# Shaping a minibinder against a CBS domain-containing protein

The target is a CBS domain-containing protein.

Target sequence: MPESPYRVSDVMTHTVVAVGSEASFKEIVALLDEWKVSALPVLAGEGRVVGVVSEADLLLKEEFRDTEQGDLADRVKAGAVTAGELMSAPAVTVHADASLAEAARIMARRHVKRLPVVDGVGLLQGVVSRSDLLKVFLRSDEEIAEEIRGSVLGQLPFTEPLSVSVTEGVVTLGGALPDRALVPVLARAVRAVEGVVDIRLDLTHR

Starting binder: MFEDFKLEGEFVDEEDLEKFKELFKKLLKRFGDVPIKYSKTPDIITATFYDENGNILVVLMARKKERR

A model of the two together, with the target as the first chain:
């Protein structure tokens, strides 16, 4: 399997919210709702990830509140239930240097949609989701077009400004080439760009 | 306060910095007058909100995206 040049750090979400282990149930619920996320990393010390608190963790506690000693509702009102008590631990994480395939395997095996991303000492670096991983396989059409304009067309001598459009990974090049011998070279170079599905040539020869 | 987060050239995408500022304002409204510690490196800015005992309540972090 050809390995993607991307690592988790290249695709992860870089603006993230996390909670400390002493954050209350109410605070966790408010953050999950306000940020529209299903889980939050739980931090200890100076940012080391120790767990993940999720909507599933909260729902499980709600199911037991009438049958548990120390009524959960009373403890929540008193601020007695914290992220440290609610979280799944140890944290299921992925290193920033990991491959996208490794992150996907962890998500599938551990049945999670999202992973805290950590460095070698366990400090939070970001959060990666399944949709972040899929975006690499579906590189935006504009990203592909920019690479073609800059890296492919910019390196070929004698290239007049060709139009480049990309739709769903299908590249269309339009314009006039000074030499038809450039067609196979150009086509090979464009097909080598990551994310290109196919190429259409709408070219005239001079 | 937001001036401490003016990290020109540290983010590839201005949208991420504006998101950080928006989220920080919301956290400030929610937690009010708790102690806040700011940390910044060339790649990362953080705002950490603490309780009265010095424990972390919430961390807001934004990391500079590296260009490929």
């Amino acid at each position: 399997m050809p390995e993607s040049p991307y690592r988790v750090s290249d695709v992860m979400t870089h603006t993230v919210v996390a909670v400390g282990s002493e954050a209350s149930f109410k605070e966790i619920v408010a953050l999950l709702d306000e940020w529209k996320v299903s889980a939050l990393p739980v931090l200890a010390g100076e940012g080391r990830v120790v767990g993940v608190v999720s909507e599933a963790d909260l729902l499980l506690k709600e199911e037991f509140r009438d049958t548990e000693q120390g009524d959960l509702a009373d403890r929540v009102k008193a601020g007695a239930v914290t992220a440290g008590e609610l979280m799944s631990a140890p944290a299921v994480t992925v290193h920033a240097d990991a491959s996208l395939a490794e992150a996907a395997r962890i998500m599938a095996r551990r049945h999670v949609k999202r992973l805290p991303v950590v460095d070698g000492v366990g400090l939070l670096q970001g959060v990666v989701s399944r949709s972040d991983l899929l975006k690499v396989f579906l590189r935006s059409d504009e990203e592909i077009a920019e690479e073609i304009r800059g890296s492919v067309l910019g390196q070929l001598p004698f290239t007049e400004p060709l139009s480049v459009s990309v739709t769903e990974g299908v590249v269309t090049l339009g314009g006039a080439l000074p030499d038809r011998a450039l067609v196979p070279v150009l086509a090979r170079a464009v097909r080598a760009v990551e994310g290109v599905v196919d190429i259409r040539l709408d070219l005239t020869h001079r | 306060m937001f001036e401490d987060f003016k990290l020109e050239g540290e983010f590839v995408d201005e949208e991420d910095l504006e998101k950080f500022k928006e989220l920080f304002k919301k956290l400030l409204k929610r937690f009010g007058d708790v102690p806040i510690k700011y940390s910044k490196t060339p790649d990362i800015i953080t705002a950490t909100f603490y309780d009265e005992n010095g424990n972390i309540l919430v961390v807001l972090m934004a990391r500079k995206k590296e260009r490929r």

All structures and binding effects described here come from computation, not experiment.

## The paired strand and its neighboring helix

The first variant combines L57I, K65E and R68Y. Binder L57 shares a backbone hydrogen bond with target G20, K65 rests against target H14, and R68 has no steady partner. Computed binding goes down, so the starting design remains the baseline. I57 keeps its bond, but E65 leaves target H14, and binder R63 loses its backbone bond to that histidine, which may explain the loss.

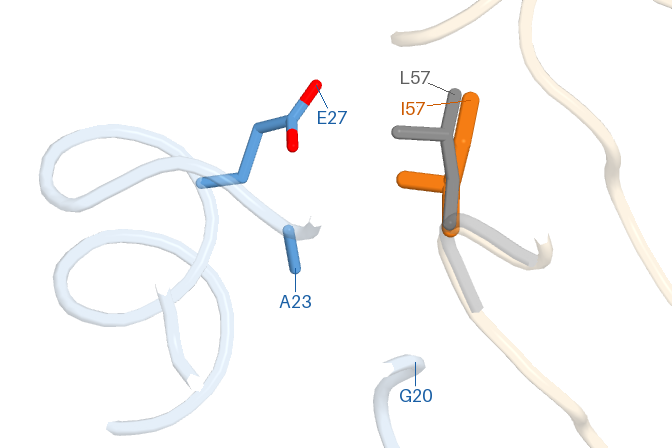
L57I near target G20, A23 and E27, with the old side chain gray, the new one orange and target residues blue. In every panel, a dashed line is a polar contact in that particular model; the text follows the consensus of the predictions, so the two can differ.

Next come K19L, L23W and I56L, at positions touching target T15, W35 and the G20/G45 loops, respectively. The result is a predicted gain, and all three enter the baseline. Both new leucines keep the old partners, while W23 spreads across target T15, V16, V17 and W35. Extra buried surface may help, although no mutation is isolated.

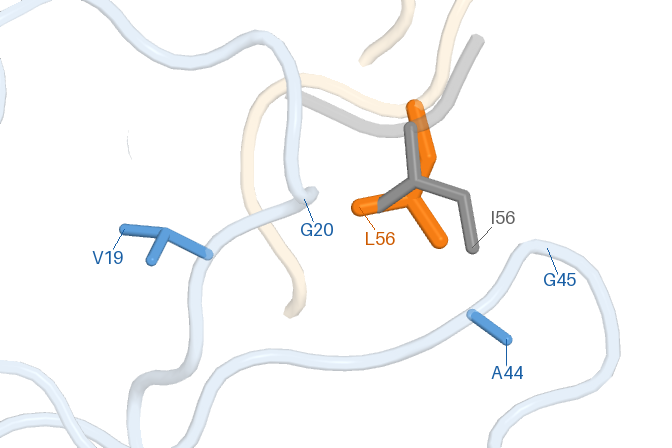
I56L beside target V19, G20, A44 and G45.

L19R, K26H and R63E alter a leucine against target T15, a lysine against target E34 and W35, and an arginine contacting target M12, H14 and Q125. A large predicted loss follows. R19 still meets target T15, but H26 loses target E34, and E63 retains only its backbone bond to target H14. Shedding those side-chain contacts probably contributes.

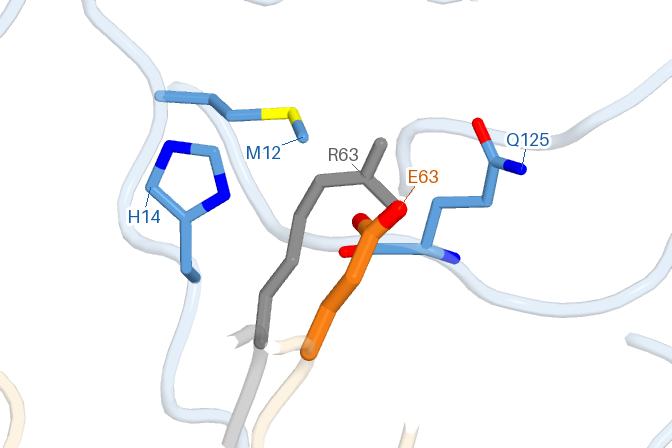
R63E with target M12, H14 and Q125.

## The helix facing target E27 to W35

W23T removes the binder ring that spans target T15 to V17 and W35. Computed binding goes up, and the threonine joins the baseline. T23 touches only target W35, while binder R30 gains contact with target A30. A smaller side chain may let the helix sit more comfortably, suggesting that the earlier gain did not depend on tryptophan's bulk.

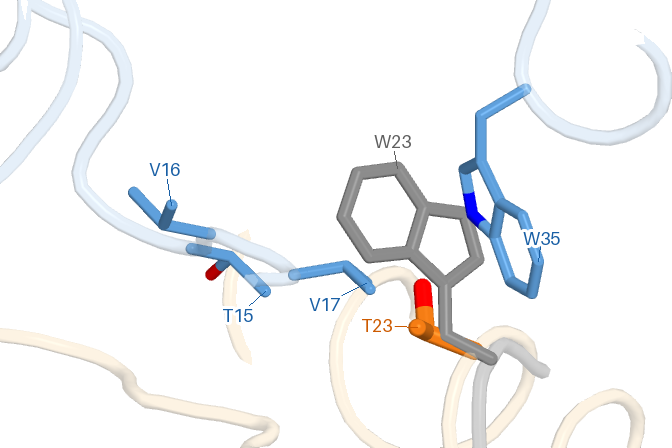
W23T opposite target T15, V16, V17 and W35.

K26M replaces the binder lysine lying against target E34 and W35. It is predicted to destabilize the complex greatly and is dropped. M26 touches only target E34, and binder L19 replaces L27 against target W35. In this pose, a positive charge near the glutamate may be valuable.

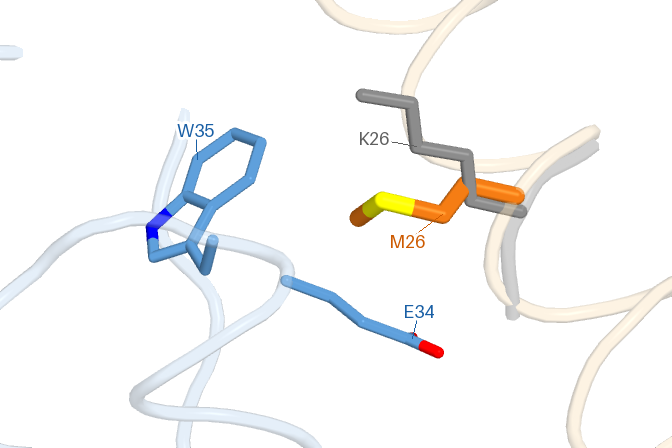
K26M beside target E34 and W35.

In L19I, L27V and A62N, the original L19 and A62 touch target T15, and L27 touches target W35. Computed binding falls sharply. I19 keeps its contact and N62 hydrogen-bonds to target T15, but V27 scarcely reaches target W35. The new polar bond may be poor compensation for weaker nonpolar packing.

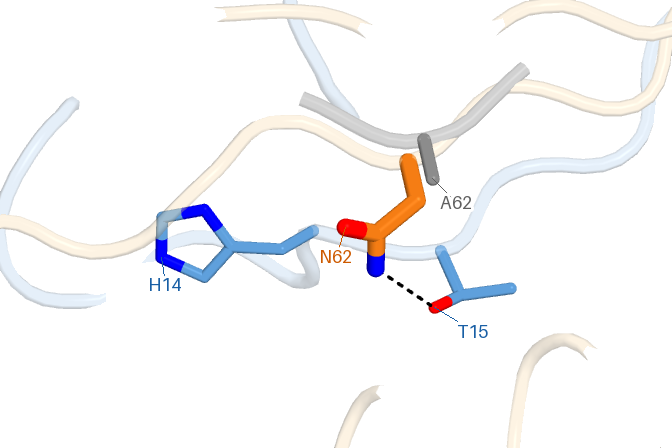
A62N near target H14 and T15.

K26M returns alongside F31R, V34L and R63K. Beforehand, K26 contacts target E34 and W35, F31 contacts target E27 and L31, V34 has no steady partner, and R63 bonds to target H14 and Q125. The combination is predicted to stabilize the complex and becomes the baseline.

The binder shifts. M26 now lies across target E27, A30 and L31, R31 forms a salt bridge with target E27, and D16 hydrogen-bonds to target T15. Binder L19 moves onto target W35, K63 touches target H14, and L34 stays off the interface. The new pose seems to give methionine a more nonpolar seat, which could explain why a mutation unfavorable alone is accommodated here.

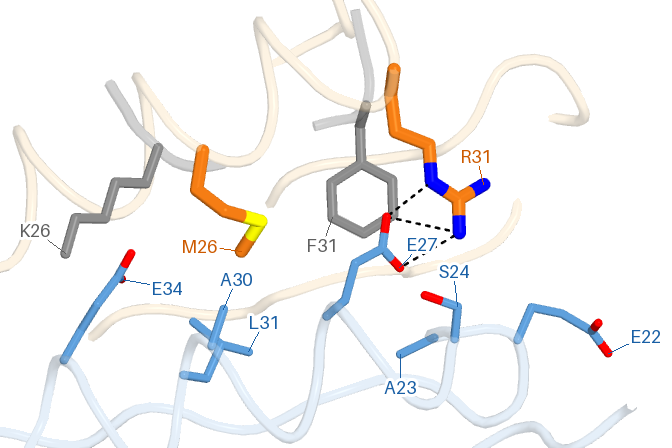
K26M and F31R near target E27, A30, L31 and E34, with the old binder laid onto the new pose.

## Side chains along the strand

E22Q, L57I and K63E change a binder glutamate grazing target E34, a leucine contacting target G20 and A23, and a lysine against target H14. Computed binding is essentially unchanged, and the baseline stands. Q22 still grazes the same partner, I57 keeps the backbone bond while meeting target E22, and E63 only brushes target H14. Binder R31 adds a bond to the target E22 backbone, so small gains and losses may cancel.

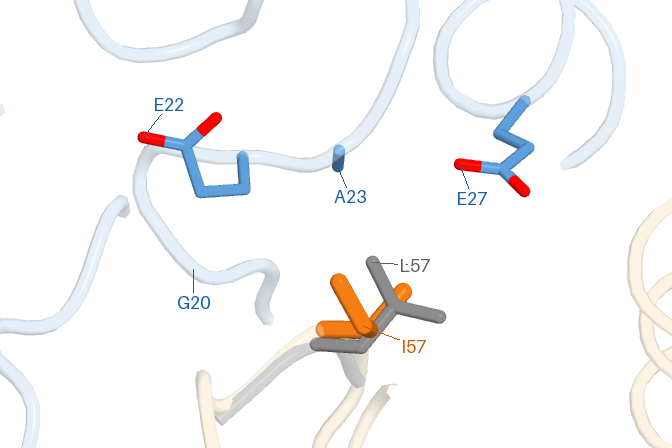
L57I among target G20, E22, A23 and E27.

Another variant carries L19M, E22V, V59K and M61E. Binder L19 touches target W35 and E22 skims target E34; on the strand, V59 meets target L43 and M61 meets target V16, L124 and Q125. The predicted loss is large. M19 and V22 both engage target E34, K59 still reaches target L43, and the strands stay paired, but E61 loses methionine's packing. Placing charges against this largely nonpolar surface is a likely cost.

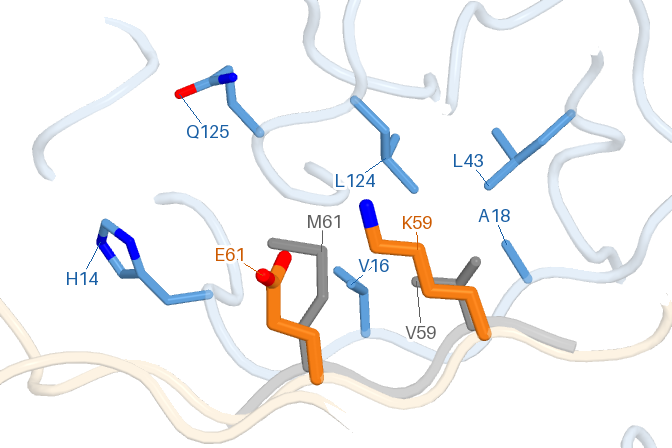
M61E and V59K facing target V16, A18, L43, L124 and Q125.

## Helix contacts with target T15, E27 and L31

E22M, T23M, M26V and R30D rework the binder helix. E22 skims target E34, T23 touches target L31 and hydrogen-bonds to target W35, M26 covers target E27, A30 and L31, and R30 leans on target E27. Computed binding goes down. The pose shifts, placing M23 against target T15 and W35 and V26 against target E34 and W35, while M22 and D30 lack steady partners. Binder D16 releases target T15. Lost hydrogen bonds and an acid near target E27 may both matter.

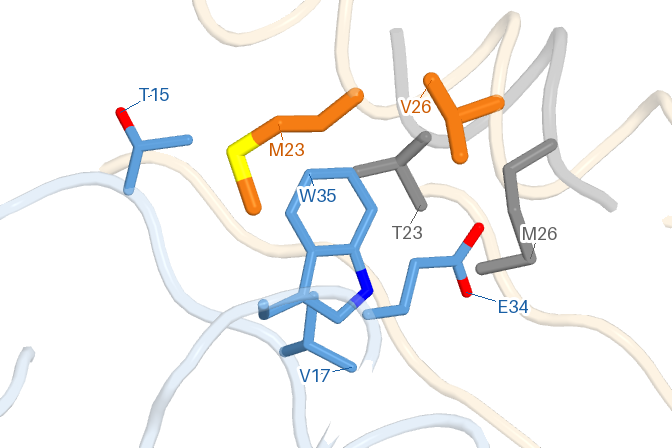
M26V and T23M near target T15, V17, E34 and W35, with the old binder laid onto the new pose.

D16E, R30Y, R31Q and L57M replace the aspartate bonded to target T15, both arginines at target E27, and the leucine beside target G20 and A23. Together they bring a large predicted loss. E16 bonds to target H14 and T15, Y30 bonds to target E34, and M57 reaches target E27, but Q31 makes no lasting contact. The new bonds apparently cannot offset the missing salt bridge and reduced packing by binder T23 and M26.

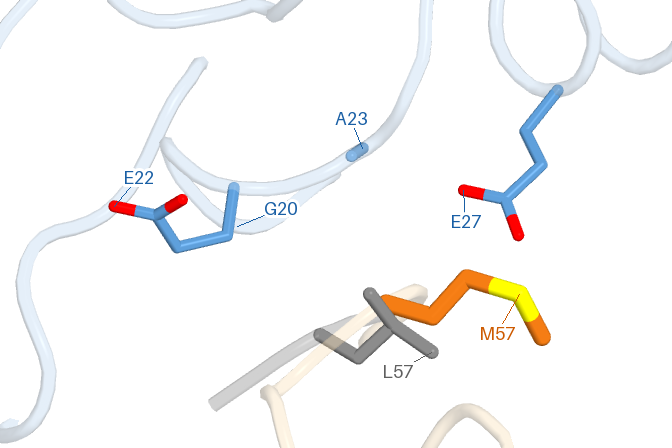
L57M with target G20, E22, A23 and E27.

T23L exchanges the threonine that touches target L31 and bonds to target W35. Computed binding drops steeply. L23 rests on target W35 without a hydrogen bond, binder L19 leaves that ring, and M26 loses target E27. Together with W23T, this suggests that position 23 prefers a small polar side chain.

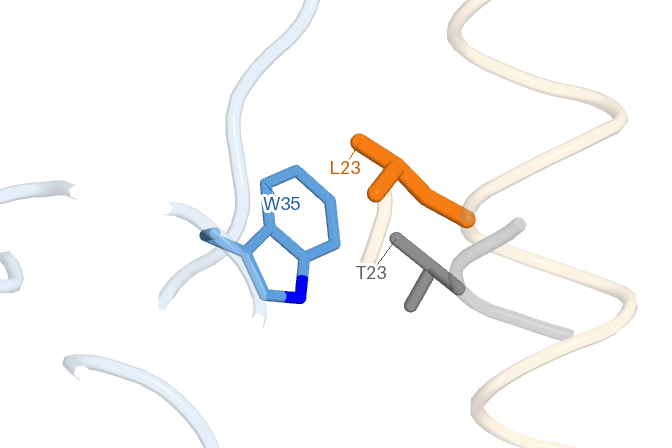
T23L beside target W35, with the old binder laid onto the new pose.

D16E alone lengthens the binder side chain that hydrogen-bonds to target T15. This is predicted to destabilize the complex. E16 makes the same contacts, so they do not explain the result; ordering a more flexible chain might carry a cost.

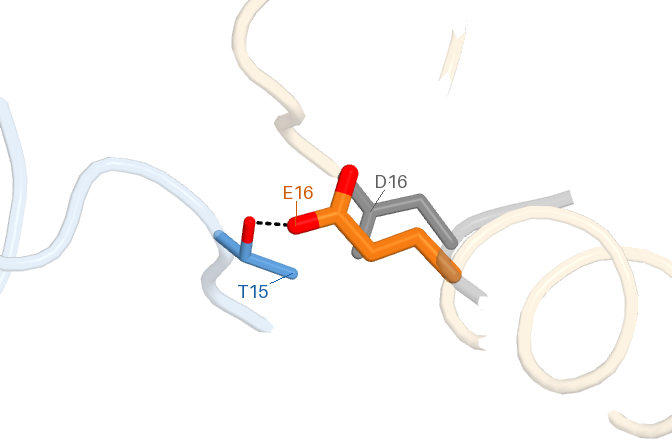
D16E next to target T15.

## Where helix and sheet meet the target

L27I, R30E, L60K and K63D involve two binder surfaces. L27 grazes target E27 and R30 lies against it, while L60 touches target V17 and W35 and K63 touches target H14. The outcome is a large predicted loss. I27 disengages, the other three keep their partners, and D63 adds a backbone hydrogen bond with target T15, which binder D16 releases. Plausible penalties include E30 facing a like charge and K60 occupying a nonpolar site.

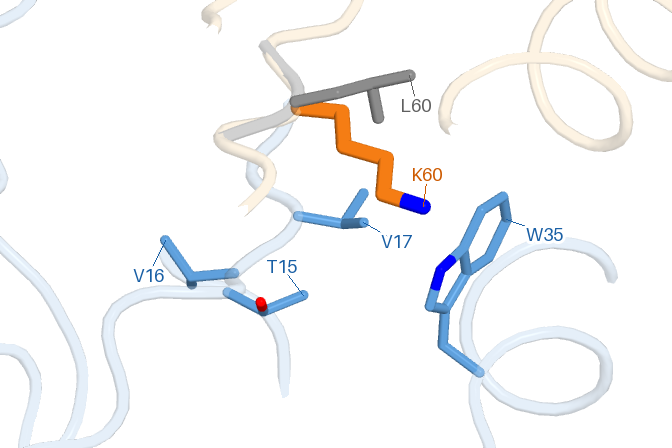
L60K against target T15, V16, V17 and W35.

E22D, I44P and V59I modify binder residues that respectively skim target E34, touch target H14, and contact target A18 and L43. Computed binding goes down markedly. I59 preserves its contacts, but D22 and P44 have no steady ones, and the pose shifts, separating binder D16 from target T15. Proline may distort its strand, though its effect is not isolated.

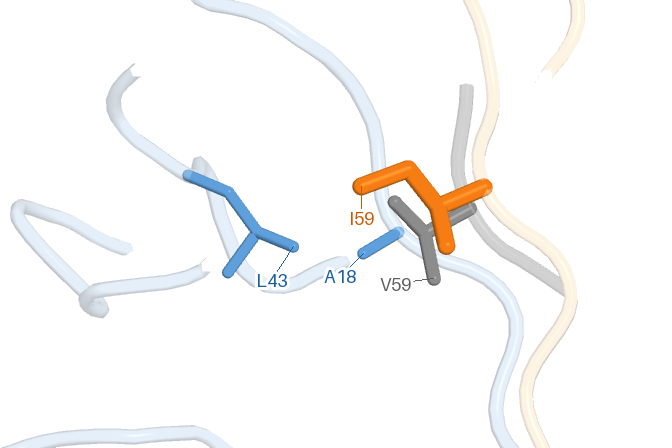
V59I near target A18 and L43.

D16E, E22R and R30K change the binder's hydrogen-bonding partner for target T15, its glancing neighbor to target E34, and an arginine against target E27. A predicted loss results. Each new residue keeps those contacts, but binder T23 loses target L31 and M26 loses target E27. Looser helix packing may contribute, although D16E is already unfavorable alone.

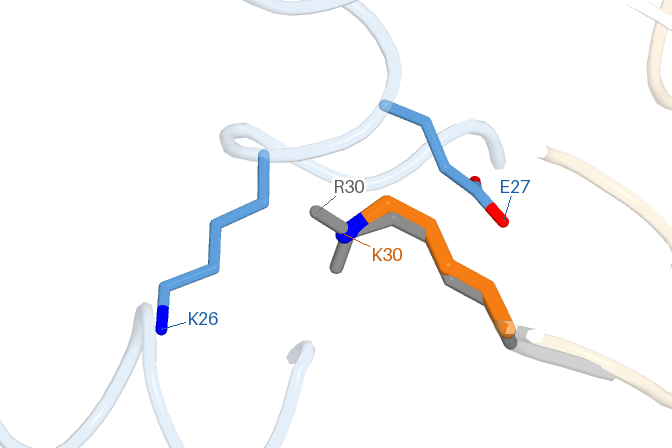
R30K beside target K26 and E27.

## What the target asks of a binder

The best design carries K19L, L23T, K26M, F31R, V34L, I56L and R63K. It shows a large predicted gain over the start and a confidently modelled interface.

Final binder: MFEDFKLEGEFVDEEDLELFKETFKMLLKRRGDLPIKYSKTPDIITATFYDENGNLLVVLMAKKKERR

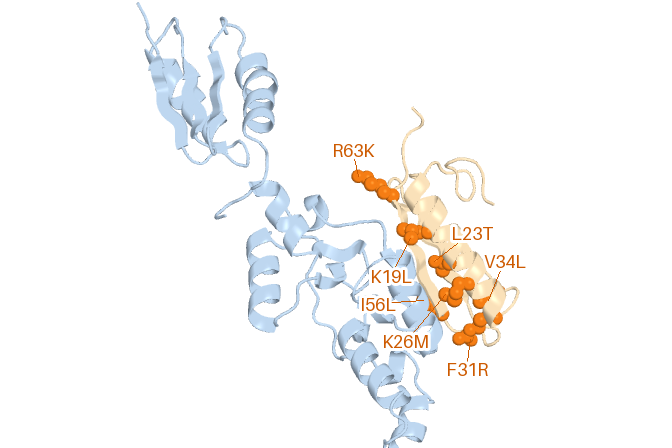
The final complex, with the target pale blue, the binder pale orange and side chains that differ from the start as orange spheres.

The predictions favor a binder strand whose positions 57, 59 and 61 pair through the backbone with target G20, A18 and V16. Nonpolar side chains accompany that pairing: V59 against target L43, L60 against target V17 and W35, and M61 against target V16 and L124.

On the binder helix, the clearest preferences are a small, polar threonine at 23 near target W35, and aspartate over glutamate at 16 near target T15. Combined mutations also support leucine at 19 against target W35 and arginines at 30 and 31 facing target E27. Methionine at 26 appears suitable when the pose seats it on target A30 and L31.

The predictions argue against bulk at 23 and, less directly, against charges at 59 to 61, acids at 30 and proline at 44. Added contacts alone are a poor guide, since several variants gain hydrogen bonds while computed binding falls.